# Designing a minibinder against carbon monoxide dehydrogenase subunit G

The target is carbon monoxide dehydrogenase subunit G from a Chloroflexota bacterium, possibly a single domain of it.

Target sequence: MTARPLATVLSSGPDSGERRGPGVRIEGEHRFSLPRTTVWELLQDPDVIRQAVPGCKTFDEVAPDTYELTAQVGIGPVRGSFKGKVAMSHQQPETRYTLHAEGSGRPGSATGDAVIQLADDGDGTHLTFDADVTIRGAIGRVGGRLLTSSARGMARQFFESIERDAKAAAQEGAAT

Starting binder, 69 residues: GPEPDFSDPETLIQVKIFLQMGLRKAGMPEEERKALRKEVRRMVKEGATPEEIKRLRDLYRDVKERAQQ

A model of the two together, with the target as the first chain:
Amino acid sequence: MTARPLATVLSSGPDSGERRGPGVRIEGEHRFSLPRTTVWELLQDPDVIRQAVPGCKTFDEVAPDTYELTAQVGIGPVRGSFKGKVAMSHQQPETRYTLHAEGSGRPGSATGDAVIQLADDGDGTHLTFDADVTIRGAIGRVGGRLLTSSARGMARQFFESIERDAKAAAQEGAAT
Amino acid sequence: GPEPDFSDPETLIQVKIFLQMGLRKAGMPEEERKALRKEVRRMVKEGATPEEIKRLRDLYRDVKERAQQ
């Protein structure tokens, strides 16, 4: 067993002292049966996002493209309320943006950055997301597989809710 | 079929989504569509005045009529 160099730990405060476990990479995809421009506009709309975030209780814009929210989250046996902040940046309209998110609560804390990309897929849209997330506390102890599968499940719920709302709106407009 | 209830917040969000899709197809600039999203968001949070409802209803009918042609 080799000890980590003490000088590295002490001289690199944030890198060594914060228990920054290795990042968890969370990536996935979703296909929408909606045009790319429609998907883009839905993803930029705070009301649509709020309705689609699983467990969301509050959701407020505190600065341009920056939101504070509270949500009830469950990952395996770990449950609790999280308070978070989300900021969108580096928007290339209808094509890609970056999402930065921070959250904390009794189950622990999480910080991450994701790249969201959209491409045409016939008359629909292919979305990919690729995130690096650092998780601390009790929620991090559930293990990487459960974390990754839970995150993908929540992302799928989010995108499915957005698509459902859009299709319901389109059907209502066409019904008469 | 019956028109949406423009006084209901969930319905307003659905109406907003419908309008965004239709107005984009009609060539409304992104800046104007963004302003509309902001206005409807306010109506969802604070309620809409009768004048706002009338304006939104007229716009909804206009977009719907064009979509059926």

The site is mostly helical. One stretch of the target, from T37 to Q51, presents the acidic E41, D45 and D47 alongside the nonpolar L42, P46 and V48. A second includes the small residues A166, A169, A170 and G173. The binder lays I13, I17, F18 and M21 of its first helix across this surface, while its K16 and R33 form salt bridges with the acids.

All structures and outcomes here are computed predictions, untested by experiment. Each mutant is built on, and compared with, the best design so far, called the current lead.

## 1. L12M

Binder L12, in helix 1, makes no consistent contact with the target. With methionine in its place, the modelled interface is essentially unchanged. M12 does not engage the target either, so exchanging one nonpolar side chain for another probably matters little here. The starting design remains the lead.

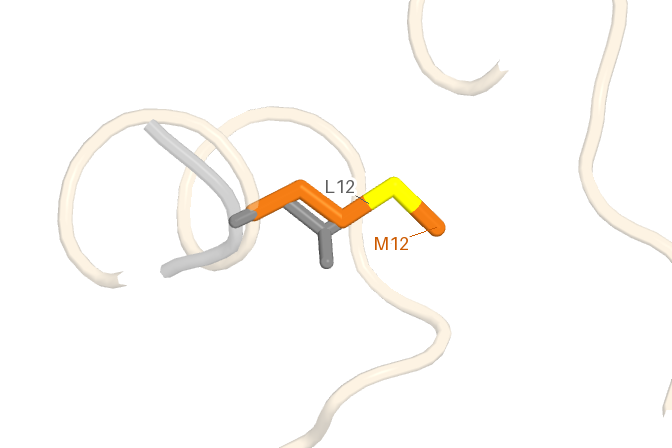
L12M, with no target residue near enough to draw; close-ups show the old side chain in gray, the new one in orange and target residues in blue. Dashes in these pictures mark polar contacts in a single prediction; some don't hold up in repeat predictions, and the text doesn't count them.

## 2. E10R

This substitution reverses the charge of binder E10, a helix 1 residue with no lasting target contact. The modelled interface improves. R10 only grazes target Q51, which seems too little to explain the gain. More plausibly, a positive charge suits the approach to an acidic site better than a negative one. E10R is carried forward.

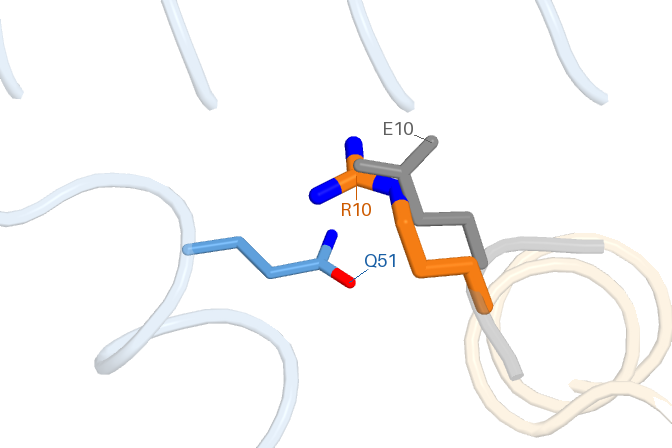
E10R, shown with target Q51.

## 3. I13M/R24D

Both positions lie in binder helix 1, where I13 rests against target D47 and Q51, and R24 against target T37. The modelled interface deteriorates sharply, and the mutant is set aside.

M13 and D24 keep the same neighbours, but D24 also brings a negative charge close to target E41. New contacts from binder M21, R33 and R37 do not compensate. Charge repulsion is a likely contributor, though its effect cannot be separated from that of the methionine.

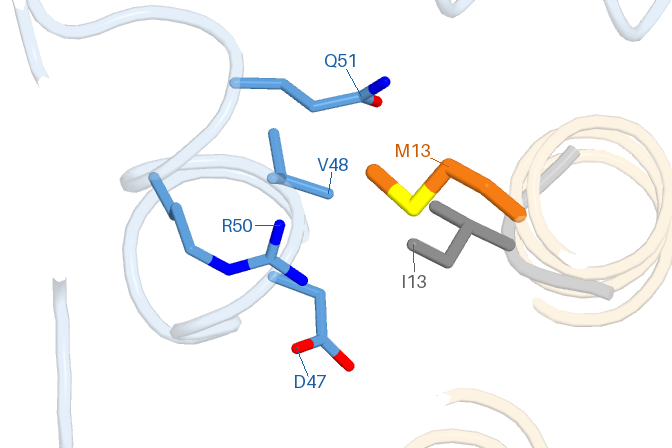
I13M, shown with target D47, V48, R50 and Q51.

## 4. I13L

Here binder I13, lying against target D47 and Q51, is exchanged for its isomer leucine. The result is a deterioration of the modelled interface. L13 touches the same residues, so the contacts alone offer no explanation. Isoleucine branches closer to the backbone, and that shape may fit this spot more snugly. The lead keeps I13.

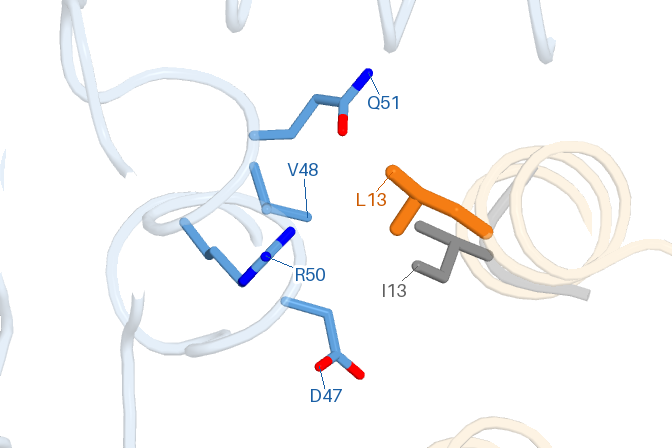
I13L, shown with target D47, V48, R50 and Q51.

## 5. F18M/E30F

Binder F18, in helix 1, covers target A169 and G173, while E30, in helix 2, has no stable partner on the target. Together, the substitutions improve the modelled interface, and both join the lead.

M18 covers the same patch as F18, and F30 now lies against target E41. Binder Y60, in helix 3, also gains packing and a hydrogen bond with target E172. Flexible methionine may let the binder settle differently, while F30 adds contact surface and removes a negative charge near an acid. Neither substitution can be credited alone.

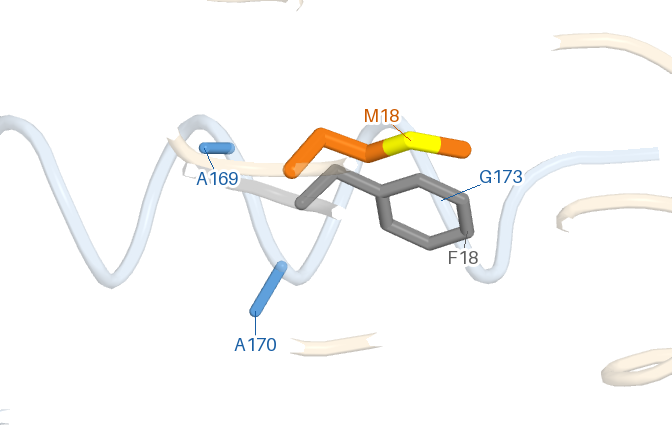
F18M, shown with target A169, A170 and G173.

## 6. F30Y

Tyrosine adds a hydroxyl to the ring of binder F30, which leans on target E41. The modelled interface neither improves nor deteriorates appreciably. Y30 makes the same contact, suggesting that the ring provides the packing and the hydroxyl adds little. F30 stays.

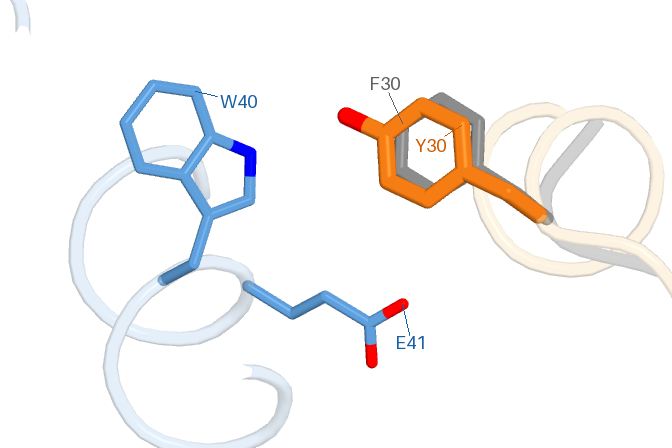
F30Y, shown with target W40 and E41.

## 7. R37K

In the current lead, R37 of binder helix 2 forms a salt bridge with target E41 and rests against target D45. With lysine there, the modelled interface deteriorates.

K37 hardly reaches either acid, and binder M21 loses contact with target T38 and A169. Charge alone is apparently insufficient: arginine's longer reach and broad guanidinium group probably help it engage both residues. R37 is retained.

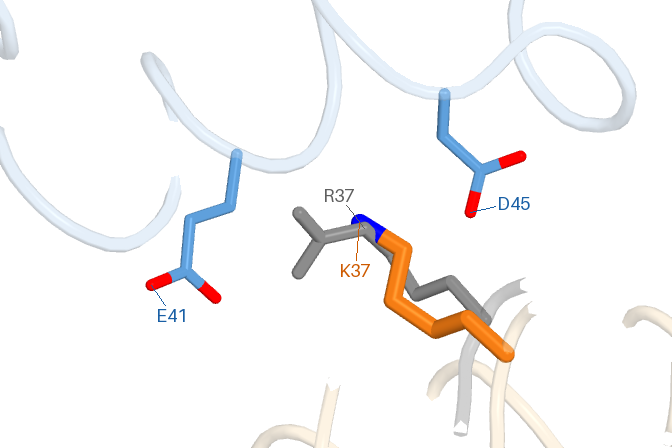
R37K, shown with target E41 and D45.

## 8. Q20V/K64R

Binder Q20, in helix 1, just brushes target E41. K64, in helix 3, touches target G173 and donates a hydrogen bond to the backbone of A175. The pair leaves the modelled interface about where it was.

V20 packs against E41, and R64 contacts G173 and T176 without the backbone hydrogen bond. Binder M21 meanwhile loses its packing with target A169, as does binder Y60 with target E172. Gains and losses may cancel, and neither substitution is kept.

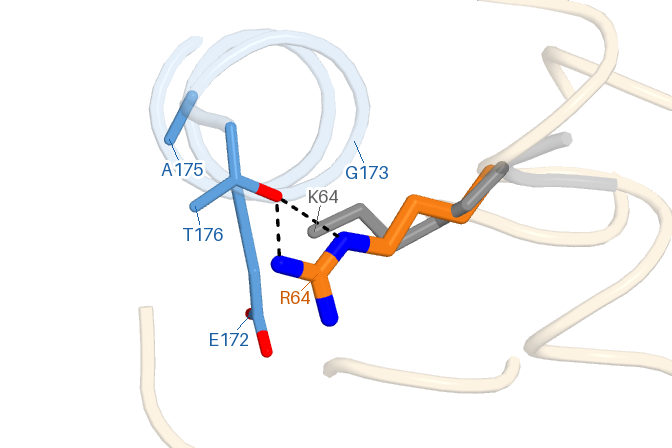
K64R, shown with target E172, G173, A175 and T176.

## 9. I13K/R41K

Lysine replaces two binder residues: I13, which contacts target D47 and Q51, and R41 of helix 2, which lies against target P46 and forms a salt bridge with D47. The modelled interface deteriorates severely, and the lead stands.

The mutant cannot be placed reliably on the target, so no new contacts can be described. Given the leucine result, losing isoleucine's shape is a plausible cause, even with an acid nearby to attract the lysine. R41K may also contribute.

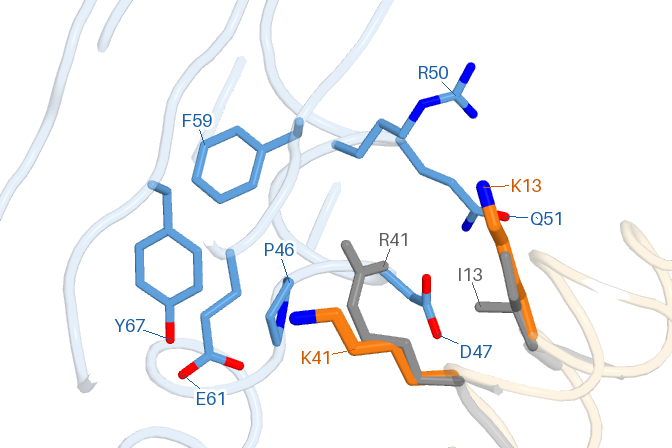
I13K/R41K, laid onto the earlier design's pose, with target residues including P46, D47, R50 and Q51.

## 10. K16A/F30M

Binder K16, in helix 1, forms salt bridges with target D45 and D47, and binder F30 sits against target E41. A large deterioration of the modelled interface follows, with no dependable bound arrangement.

Alanine cannot pair with the acids, and methionine lacks the flat ring of phenylalanine. The lost salt bridges are a natural suspect, but this mutant does not isolate them. Both substitutions are discarded.

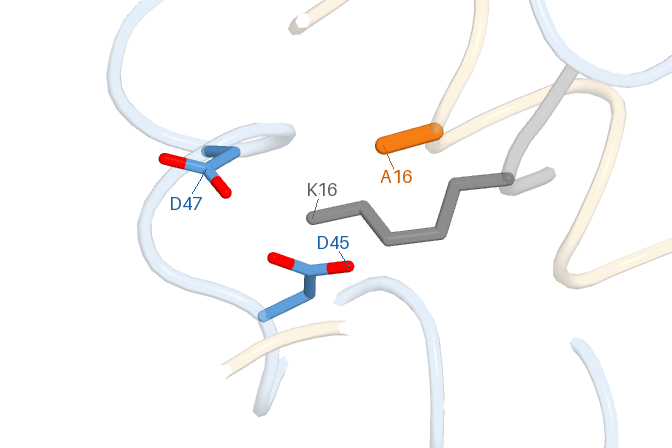
K16A, shown with target D45 and D47.

## 11. Y60L

Binder Y60 reaches from helix 3 to pack against target E172 and form a hydrogen bond with it. On substituting leucine, the modelled interface deteriorates greatly.

L60 makes no sustained target contact, and binder K64 loses its hydrogen bond to the backbone of target A175. Binder M18 picks up contact with E172, but this is not enough. Tyrosine's length and hydroxyl probably help anchor helix 3, and the lead keeps it.

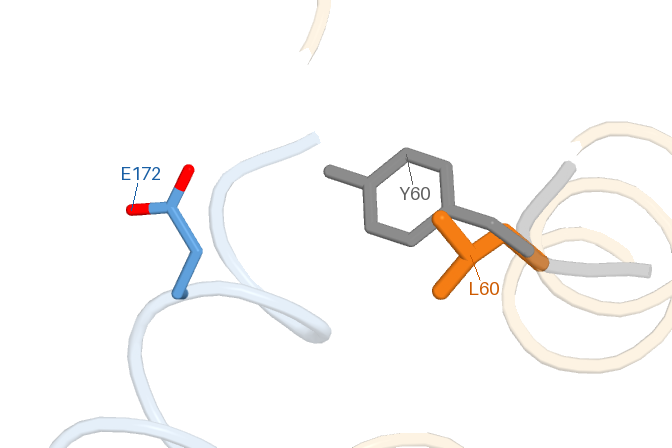
Y60L, shown with target E172.

## 12. I13A

Alanine trims binder I13, the neighbour of target D47 and Q51, to a methyl group. The modelled interface deteriorates drastically, and the binder's position on the target becomes uncertain.

This single substitution shows how much the prediction depends on position 13. Read with I13L, it suggests that both the bulk and the branching of isoleucine matter. I13 stays.

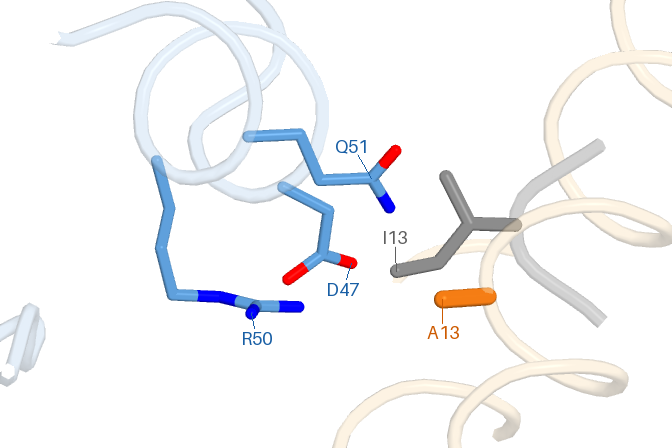
I13A, shown with target D47, R50 and Q51.

## 13. I17M

Binder I17, in helix 1, sits in the nonpolar patch formed by target L42, V48, A166 and A169. Methionine makes no clear difference to the modelled interface.

M17 keeps L42, V48 and A166 but trades A169 for D165, while binder R41 loses its packing against target D47. The patch seems able to accommodate either hydrophobic shape. The lead retains I17.

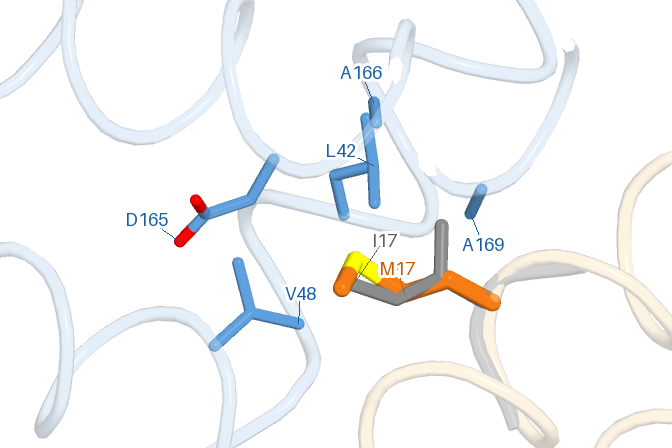
I17M, shown with target L42, V48, D165, A166 and A169.

## 14. K45F

Binder K45, in helix 2, has no persistent contact with the target. When it becomes phenylalanine, the modelled interface deteriorates markedly.

F45 makes only glancing contact with target D47, and the salt bridge between binder R37 and target E41 disappears. The local contacts do not account for so large an effect. Lysine may offer longer-range attraction to the acidic surface, or the ring may disturb how helix 2 sits. K45 is kept.

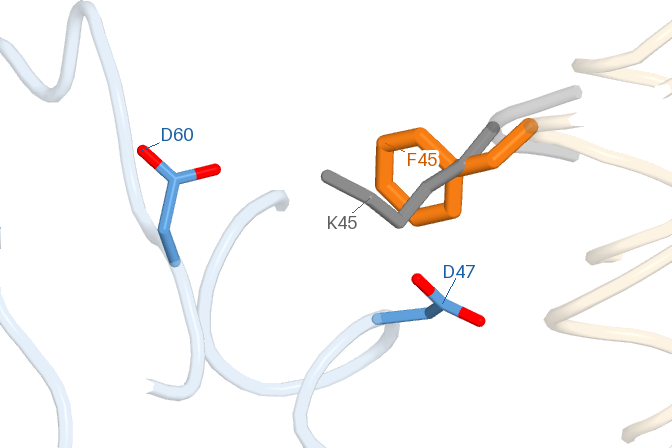
K45F, shown with target D47 and D60.

## 15. R41H

Binder R41 lies against target P46 and D47 and forms a salt bridge with the latter. Histidine at this position improves the modelled interface.

H41 preserves the packing and replaces the salt bridge with a hydrogen bond to D47. Binder V44 now contacts D47 too. The compact ring may allow helix 2 to sit closer while still giving the aspartate a polar partner. R41H is carried forward.

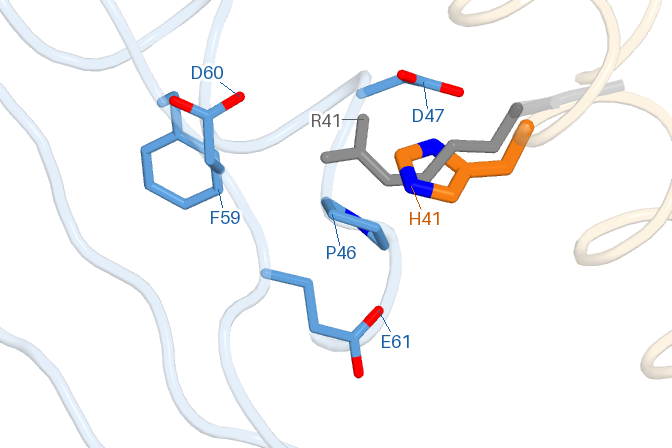
R41H, shown with target P46, D47, F59, D60 and E61.

## What this target wants from a binder

The best design is E10R/F18M/E30F/R41H, whose modelled interface is greatly improved over the start and is predicted with confidence.

Final sequence: GPEPDFSDPRTLIQVKIMLQMGLRKAGMPFEERKALRKEVHRMVKEGATPEEIKRLRDLYRDVKERAQQ

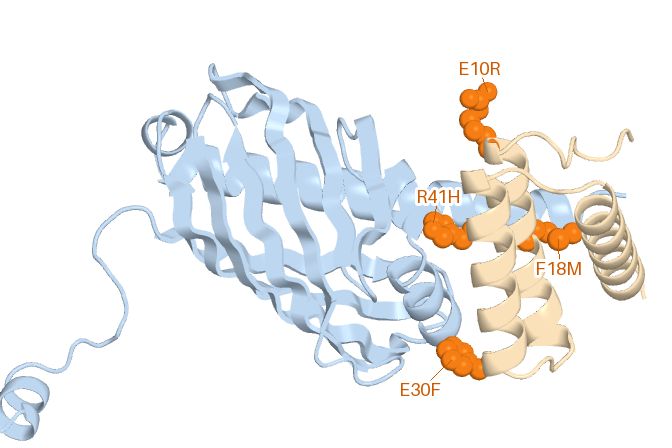
The final complex, with the target in pale blue, the binder in pale orange and the side chains that differ from the start as orange spheres.

The predictions favor a hydrophobic face on binder helix 1. Position 13 prefers isoleucine against target D47 and Q51, whereas position 17 accepts isoleucine or methionine over target L42 and V48. Binder M18 and M21 cover the target's alanine-rich helix, although M18 was introduced only together with F30.

Around this face, the predictions favor well-matched partners for the target's acids: binder K16 for D45 and D47, R33 and R37 for E41, and H41 for D47. Either phenylalanine or tyrosine at binder position 30 can lie against target E41. On helix 3, Y60 is strongly preferred to leucine as a partner for target E172. Binder R10 and K45 are also favored despite little or no direct contact.

The changes to avoid, on these predictions, are shrinking or reshaping binder I13, swapping R37 for lysine, and replacing K45 or Y60 with the nonpolar residues tried. Removing K16 or placing an acid near target E41 also looks risky, though that evidence comes from double mutants.